# Mutating a nanobody against archaeal ribosomal protein eS24

Target, small ribosomal subunit protein eS24 from Archaea: MELEIIKKKENPLLHRMEIEFVVRHPKERTPSRNEVRNLIGKNMGAEVERVIIDRMRTTFGMQLVKGYCKIYENVDFAKKIEPDFILIRHGLKEKKGE

Starting nanobody (VHH): QVQLQESGGGLVQAGGSLRLSCAASGRTSSNFTMGWFRQAPGKEREFVAAVRLGDGSTYYADSVKGRFTISRDNAKNTVFLQMNSLKPEDTAVYYCAGGRFGFLTPNEIMYSYWGKGTQVTVSS

Co-folded model of the target and the binder:
Amino acid sequence: MELEIIKKKENPLLHRMEIEFVVRHPKERTPSRNEVRNLIGKNMGAEVERVIIDRMRTTFGMQLVKGYCKIYENVDFAKKIEPDFILIRHGLKEKKGE
Amino acid sequence: QVQLQESGGGLVQAGGSLRLSCAASGRTSSNFTMGWFRQAPGKEREFVAAVRLGDGSTYYADSVKGRFTISRDNAKNTVFLQMNSLKPEDTAVYYCAGGRFGFLTPNEIMYSYWGKGTQVTVSS
Repeated sequence: MELEIIKKKENPLLHRMEIEFVVRHPKERTPSRNEVRNLIGKNMGAEVERVIIDRMRTTFGMQLVKGYCKIYENVDFAKKIEPDFILIRHGLKEKKGE
Repeated sequence: QVQLQESGGGLVQAGGSLRLSCAASGRTSSNFTMGWFRQAPGKEREFVAAVRLGDGSTYYADSVKGRFTISRDNAKNTVFLQMNSLKPEDTAVYYCAGGRFGFLTPNEIMYSYWGKGTQVTVSS
């Protein structure tokens, strides 16, 4: 599984880097969001909790995932800025009422 | 707004040593990464080494491991590249690069601040 960074944009007001990426996975099943988060963190030398996957899209028959992520300066900024449903999806916040 | 200034380039014989410096002016943080890329004539720019200022973590290209050492002086916002056992294939313009997000990566797109470069020439 190989990561390619297509574009990046610094957003200093939101304390994050915004990244468009591609993951190529020949001879492998489509990776989960968490597997892609781990790959991005490893390739950047950054803690995985700072990585928020905004969206991921597979291309049928291409063995490739295209996506958009945000990497925060630290996890506390992610927790302050991201909406609750994103934080819950990433295991950074528990569902309310349970 | 960080500006980077390289110094220490020059001409050296194969087997020799050279020390590059990169001074950062402007605000840095513990998440700031500084490093070096190089570009030989007719080749694409390639990663050399990087250090994260806050914890001193380093990352080296395989082609320079064991010969080059990156270090930092946080009091002076300066990073050094000690280059030992130099080879003619190390001849290049060496660029200092920096980024605000603590990445230790060979991917140059992740570095937002760049110096003007300093020439290193290794003669046989």

The site spans target strand residues I5, K8, E10, M17, I19 and I71, helix residues N43, M44 and R50, and loop residues G45, A46 and E73. The binder meets it mainly through CDR3, with one hydrogen bond each from CDR1 and CDR2. Numbering is sequential along each chain and follows no antibody scheme.

All structures and binding outcomes here are computed, and none comes from an experiment. Each step is compared with the parent sequence, the best design up to that point.

## CDR3 beside target K8 and M44

Step 1, I109V, is a predicted loss for binding. In the parent sequence, binder I109 rests against target I5 and K8, and its backbone hydrogen-bonds to K8. Valine is one carbon shorter and may fill this spot less well, but the model cannot place the mutant reliably. I109 stays.

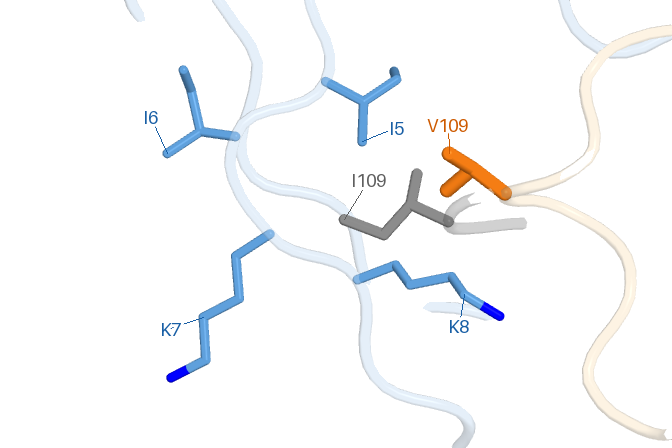
I109V near target I5, I6, K7 and K8, with the old side chain in gray, the new one in orange and target residues in blue. Throughout, dashed lines are the polar contacts of just the one model drawn; the text follows the consensus of the predictions, so the two can differ.

Step 2 is L104Y, which in silico should lower affinity for the target. Binder L104 makes a backbone-to-backbone hydrogen bond with target M44. Tyrosine could in principle do the same, yet no dependable complex emerges, and the contacts do not say why. The mutation is dropped.

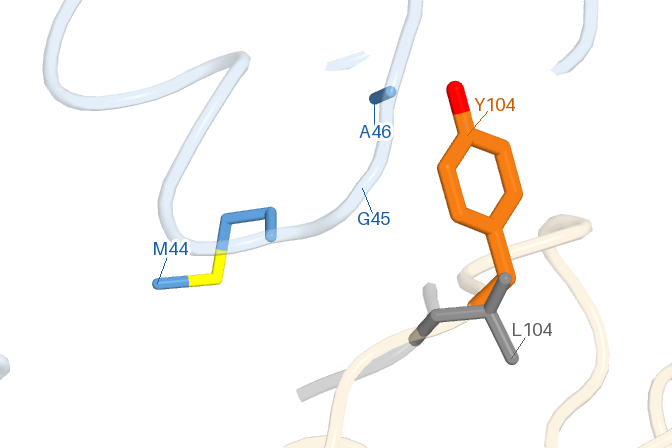
L104Y beside target M44, G45 and A46.

## CDR1 near target E73

Step 3 pairs S30P with N31R. Provided both are present, the binder's hold on the target is predicted to tighten. Neither serine nor proline at position 30 makes a lasting contact. Binder R31 keeps the asparagine's hydrogen bond to the backbone of target E73, lies against E73 and R50, and adds a salt bridge to E47. That reach may outweigh repulsion from the positive R50, though the two mutations cannot be credited separately. Both enter the parent sequence.

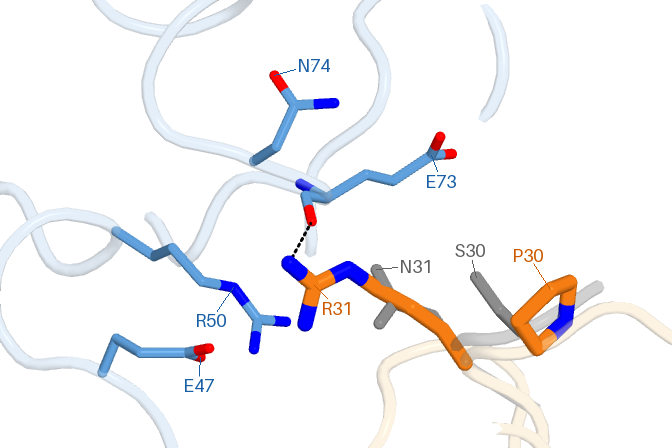
S30P and N31R with target E47, R50, E73 and N74.

## CDR3 between target I5 and M44

Step 4, I109E, is a large predicted loss for binding. Glutamate keeps the backbone hydrogen bond to target K8 but gives up the contact with I5. Binder M110 shifts from target M17 toward K8, and binder S112 loses its bond to K8. Despite the nearby lysines, a charge seems a poor substitute for nonpolar contact here. I109 stays.

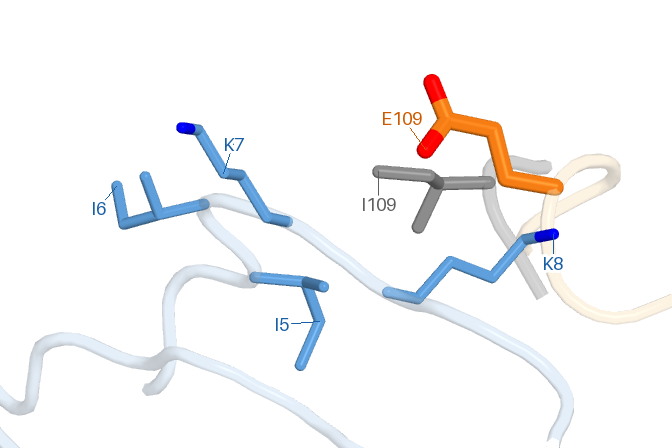
I109E beside target I5, I6, K7 and K8.

Step 5 is M110Y, which in silico should sharply lower affinity. Binder M110 nestles among target I5, M17, I19 and M44, while the tyrosine mutant has no trustworthy docked position. A flexible methionine probably fits this hydrophobic patch in a way a rigid ring cannot, and it is retained.

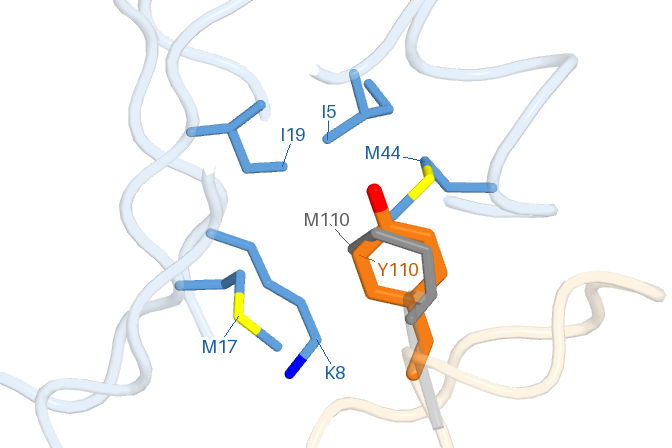
M110Y among target I5, K8, M17, I19 and M44.

Step 6 is N107Y. Provided it is present, the binder's hold is expected to tighten greatly. Binder N107 only grazes target I5. Tyrosine spreads across L3, I5, N43 and M44, and hydrogen-bonds to both N43 and the backbone of L3. A large ring with a polar tip appears well matched to this mixed surface, and Y107 joins the parent sequence.

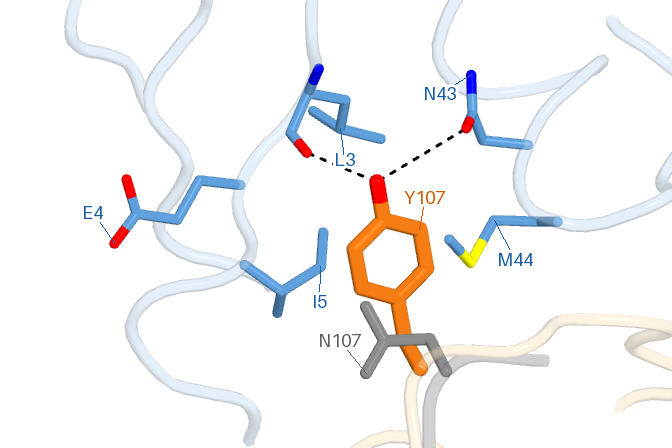
N107Y with target L3, E4, I5, N43 and M44.

## Around target M17 and the edges of the site

Step 7, F101A with F103M, is a large predicted loss for binding. Binder F101 covers target E10, R16, M17 and E73; alanine keeps only M17 and the backbone bond to R50. Methionine at 103 still reaches M17, M44 and I71 but misses A46. Elsewhere, binder R52 comes close to the like-charged target R50, and small gains at binder L104 and M110 do not compensate. Lost aromatic surface is a likely cause, though each mutation's share is unknown. Both are discarded.

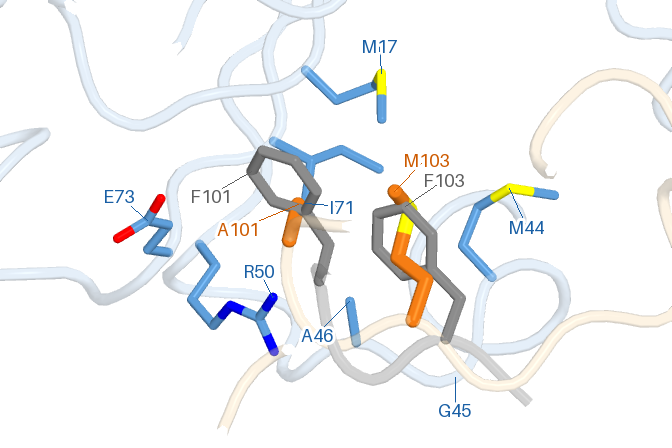
F101A and F103M with target M17, M44, G45, A46, R50, I71 and E73.

Step 8 combines L104S and M110Y, which in silico should lower affinity substantially. The parent sequence has a backbone bond from binder L104 to target M44, and M110 against target M17, I19 and M44. The double mutant cannot be placed with confidence. M110Y alone does similar damage in step 5, so little can be learned about serine. Neither is kept.

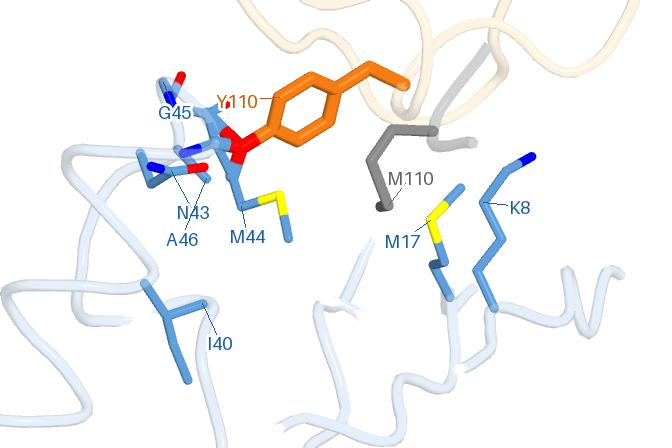
M110Y with target K8, M17, I40, N43, M44, G45 and A46.

Step 9 brings R52F and I109L. Provided both are present, the modelled hold will loosen markedly. In CDR2, phenylalanine forfeits the hydrogen bond from binder R52 to the backbone of target G45 and finds no stable replacement. Leucine at 109 touches target I5, K7 and K8 but lacks isoleucine's backbone bond to K8. Binder F103 and Y107 lose target A46 and L3 respectively, while R31 and F101 gain some contact. Either missing hydrogen bond could matter, and the parent sequence stands.

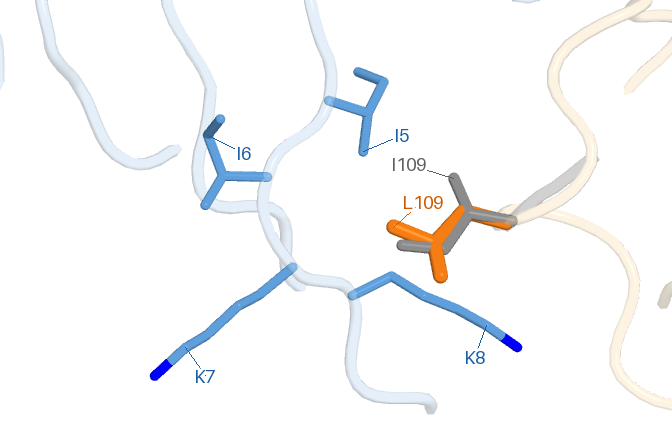
I109L beside target I5, I6, K7 and K8.

Step 10, F103L, is predicted to be roughly binding-neutral. Leucine keeps target M17 and I71 but not M44 or A46, and binder Y107 loses its bond to target N43. Added contacts from binder R31 to target E73 and from F101 to target P12 may offset this. A smaller hydrophobic residue seems tolerated, but with no clear gain F103 stays.

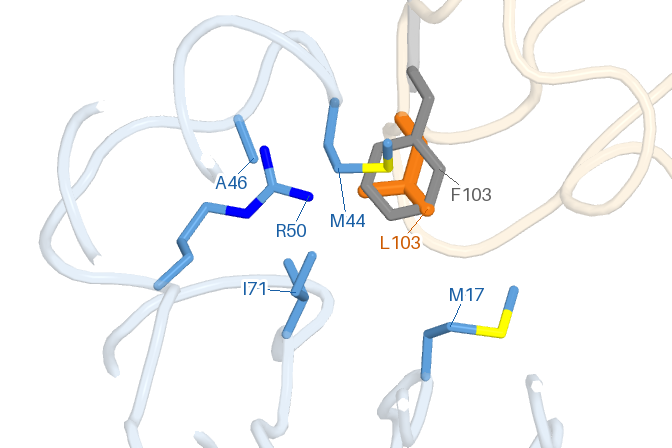
F103L with target M17, M44, A46, R50 and I71.

Step 11 joins P106T and M110D, which in silico should lower affinity steeply. Binder P106 only brushes target N43, whereas M110 sits against M17, I19 and M44. No reliable complex is found for the pair. Burying aspartate among nonpolar residues would be costly, and removing proline may also relax the loop, so the cause is unresolved. Both are dropped.

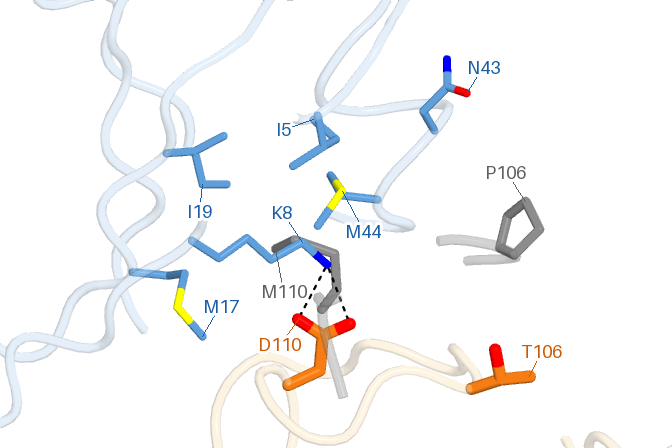
P106T and M110D with target I5, K8, M17, I19, N43 and M44.

## The start of CDR3, near target E10 and R50

Step 12 is G99M. Provided it is present, the binder's hold is predicted to tighten. Neither residue at 99 makes a persistent target contact. However, the neighbouring binder R100 now forms a salt bridge with target E10 and touches P12, and R31 gains contact with target E73, while Y107 loses some with target L3. The effect looks indirect, perhaps because replacing a flexible glycine steadies the loop. M99 enters the parent sequence.

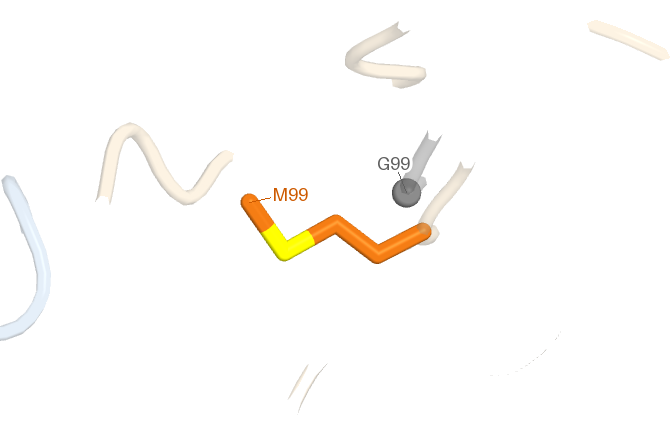
G99M, with no target residue close enough to be drawn.

Step 13, R100Q, is about binding-neutral in the prediction. Glutamine gives up the salt bridge to target E10 and the contact with P12, but still lies against E10, and binder F101 picks up target N11. The salt bridge therefore seems dispensable and is unlikely to explain step 12 alone. R100 stays.

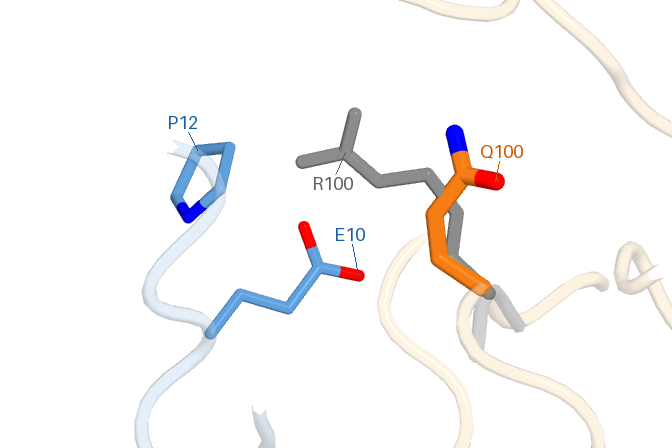
R100Q beside target E10 and P12.

Step 14 is F101H, which in silico should lower affinity. Histidine adds a hydrogen bond to target E10 and retains the E73 contact and the backbone bond to R50, but leaves H15, R16 and M17. Binder R100 also loses target E10 and P12, and R31 has less contact with E73. Together with step 7, this suggests that broad nonpolar coverage is worth more here than one polar bond. F101 stays.

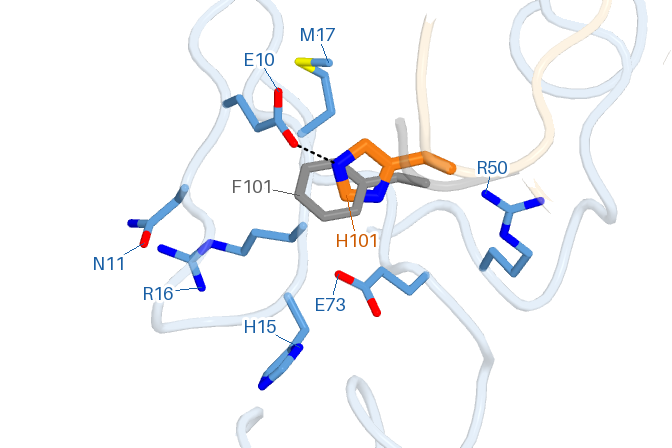
F101H with target E10, N11, H15, R16, M17, R50 and E73.

Step 15 is G102N. Provided it is present, the binder's grip is expected to stay much the same. Asparagine preserves glycine's backbone bond to target R50 and adds contact with that residue. Binder R31 moves away from R50 and trades its bond to the E73 backbone for a salt bridge with E73, while binder Y113 loses contact with target E10. These changes may cancel, and G102 stays.

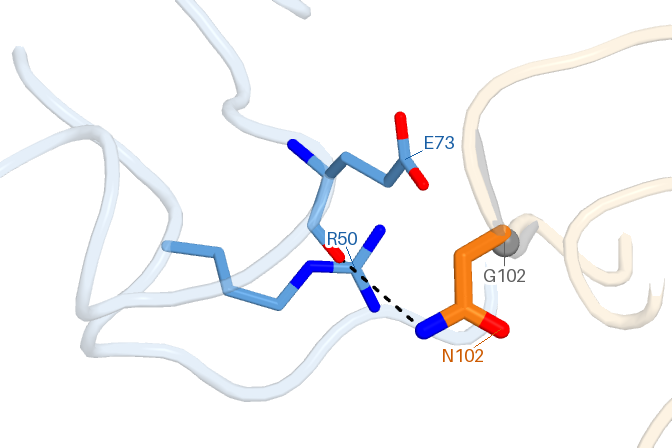
G102N beside target R50 and E73.

## CDR1, CDR2 and the contact with target N43

Step 16, R31N with G54S, is close to binding-neutral as modelled. In this parent sequence, binder R31 has no salt bridge to target E47 and sits near the like-charged R50. Asparagine avoids that repulsion while still touching and hydrogen-bonding to E73. Position 54 makes no regular contact as glycine or serine. Binder R100 and F101 adjust their contacts around target E10, N11 and P12. Arginine at 31 seems inessential in this setting, but the pair is not adopted.

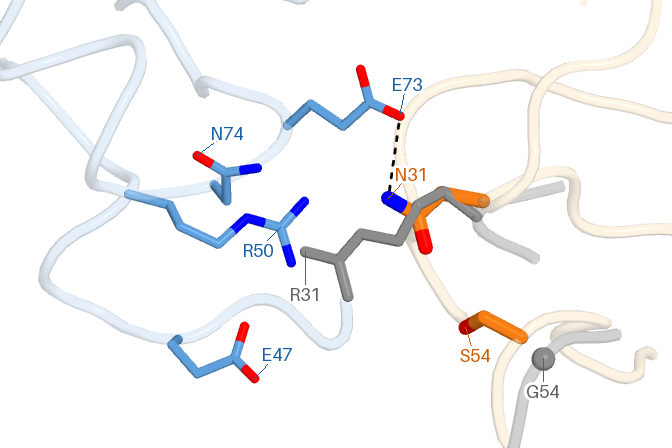
R31N and G54S with target E47, R50, E73 and N74.

Step 17 is T105S, which in silico should lower affinity. Like binder T105, serine hydrogen-bonds to the backbone of target N43 and touches M44, so the contacts do not explain the result. Threonine's extra methyl may help hold the loop's shape. T105 stays.

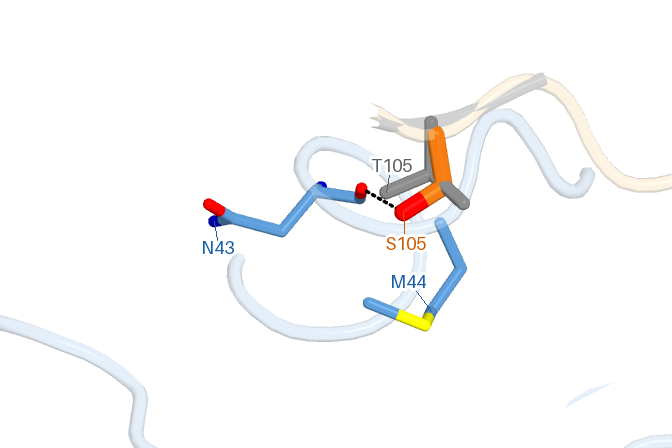
T105S beside target N43 and M44.

## The overall design and what the target favors

The best design carries S30P, N31R, G99M and N107Y. Its interface is modelled with confidence, and it is predicted to bind far better than the starting nanobody.

Final sequence: QVQLQESGGGLVQAGGSLRLSCAASGRTSPRFTMGWFRQAPGKEREFVAAVRLGDGSTYYADSVKGRFTISRDNAKNTVFLQMNSLKPEDTAVYYCAGMRFGFLTPYEIMYSYWGKGTQVTVSS

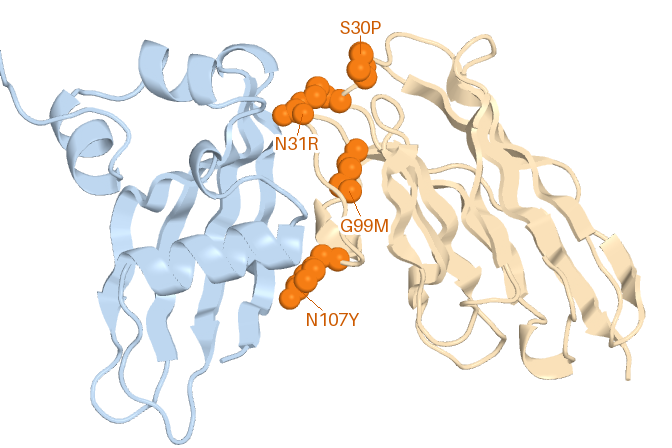
The final complex, with the target in pale blue, the binder in pale orange and side chains that differ from the start as orange spheres.

The predictions favor a CDR3 that covers the target's nonpolar surface and hydrogen-bonds around its rim. They prefer binder F101 across target E10, H15, R16, M17 and E73, a sizeable hydrophobic residue at 103 against M17 and I71, and flexible M110 among M17, I19 and M44. Tyrosine at 107, spanning target I5, N43 and M44 and bonding to L3, gives the largest predicted gain.

They also favor keeping isoleucine at 109 beside target I5 and K8, and L104 and T105 along the backbone of target N43 to G45. Methionine is preferred to glycine at 99, apparently for its effect on the loop. Binder positions 31, 100 and 102 look more permissive, and their salt bridges seem optional.

The predictions argue against valine or glutamate at 109, tyrosine at 104 or 110, histidine at 101 and serine at 105. Aspartate at 110, alanine at 101 and removal of the bond from binder R52 to target G45 also look risky, although each appears only alongside another mutation.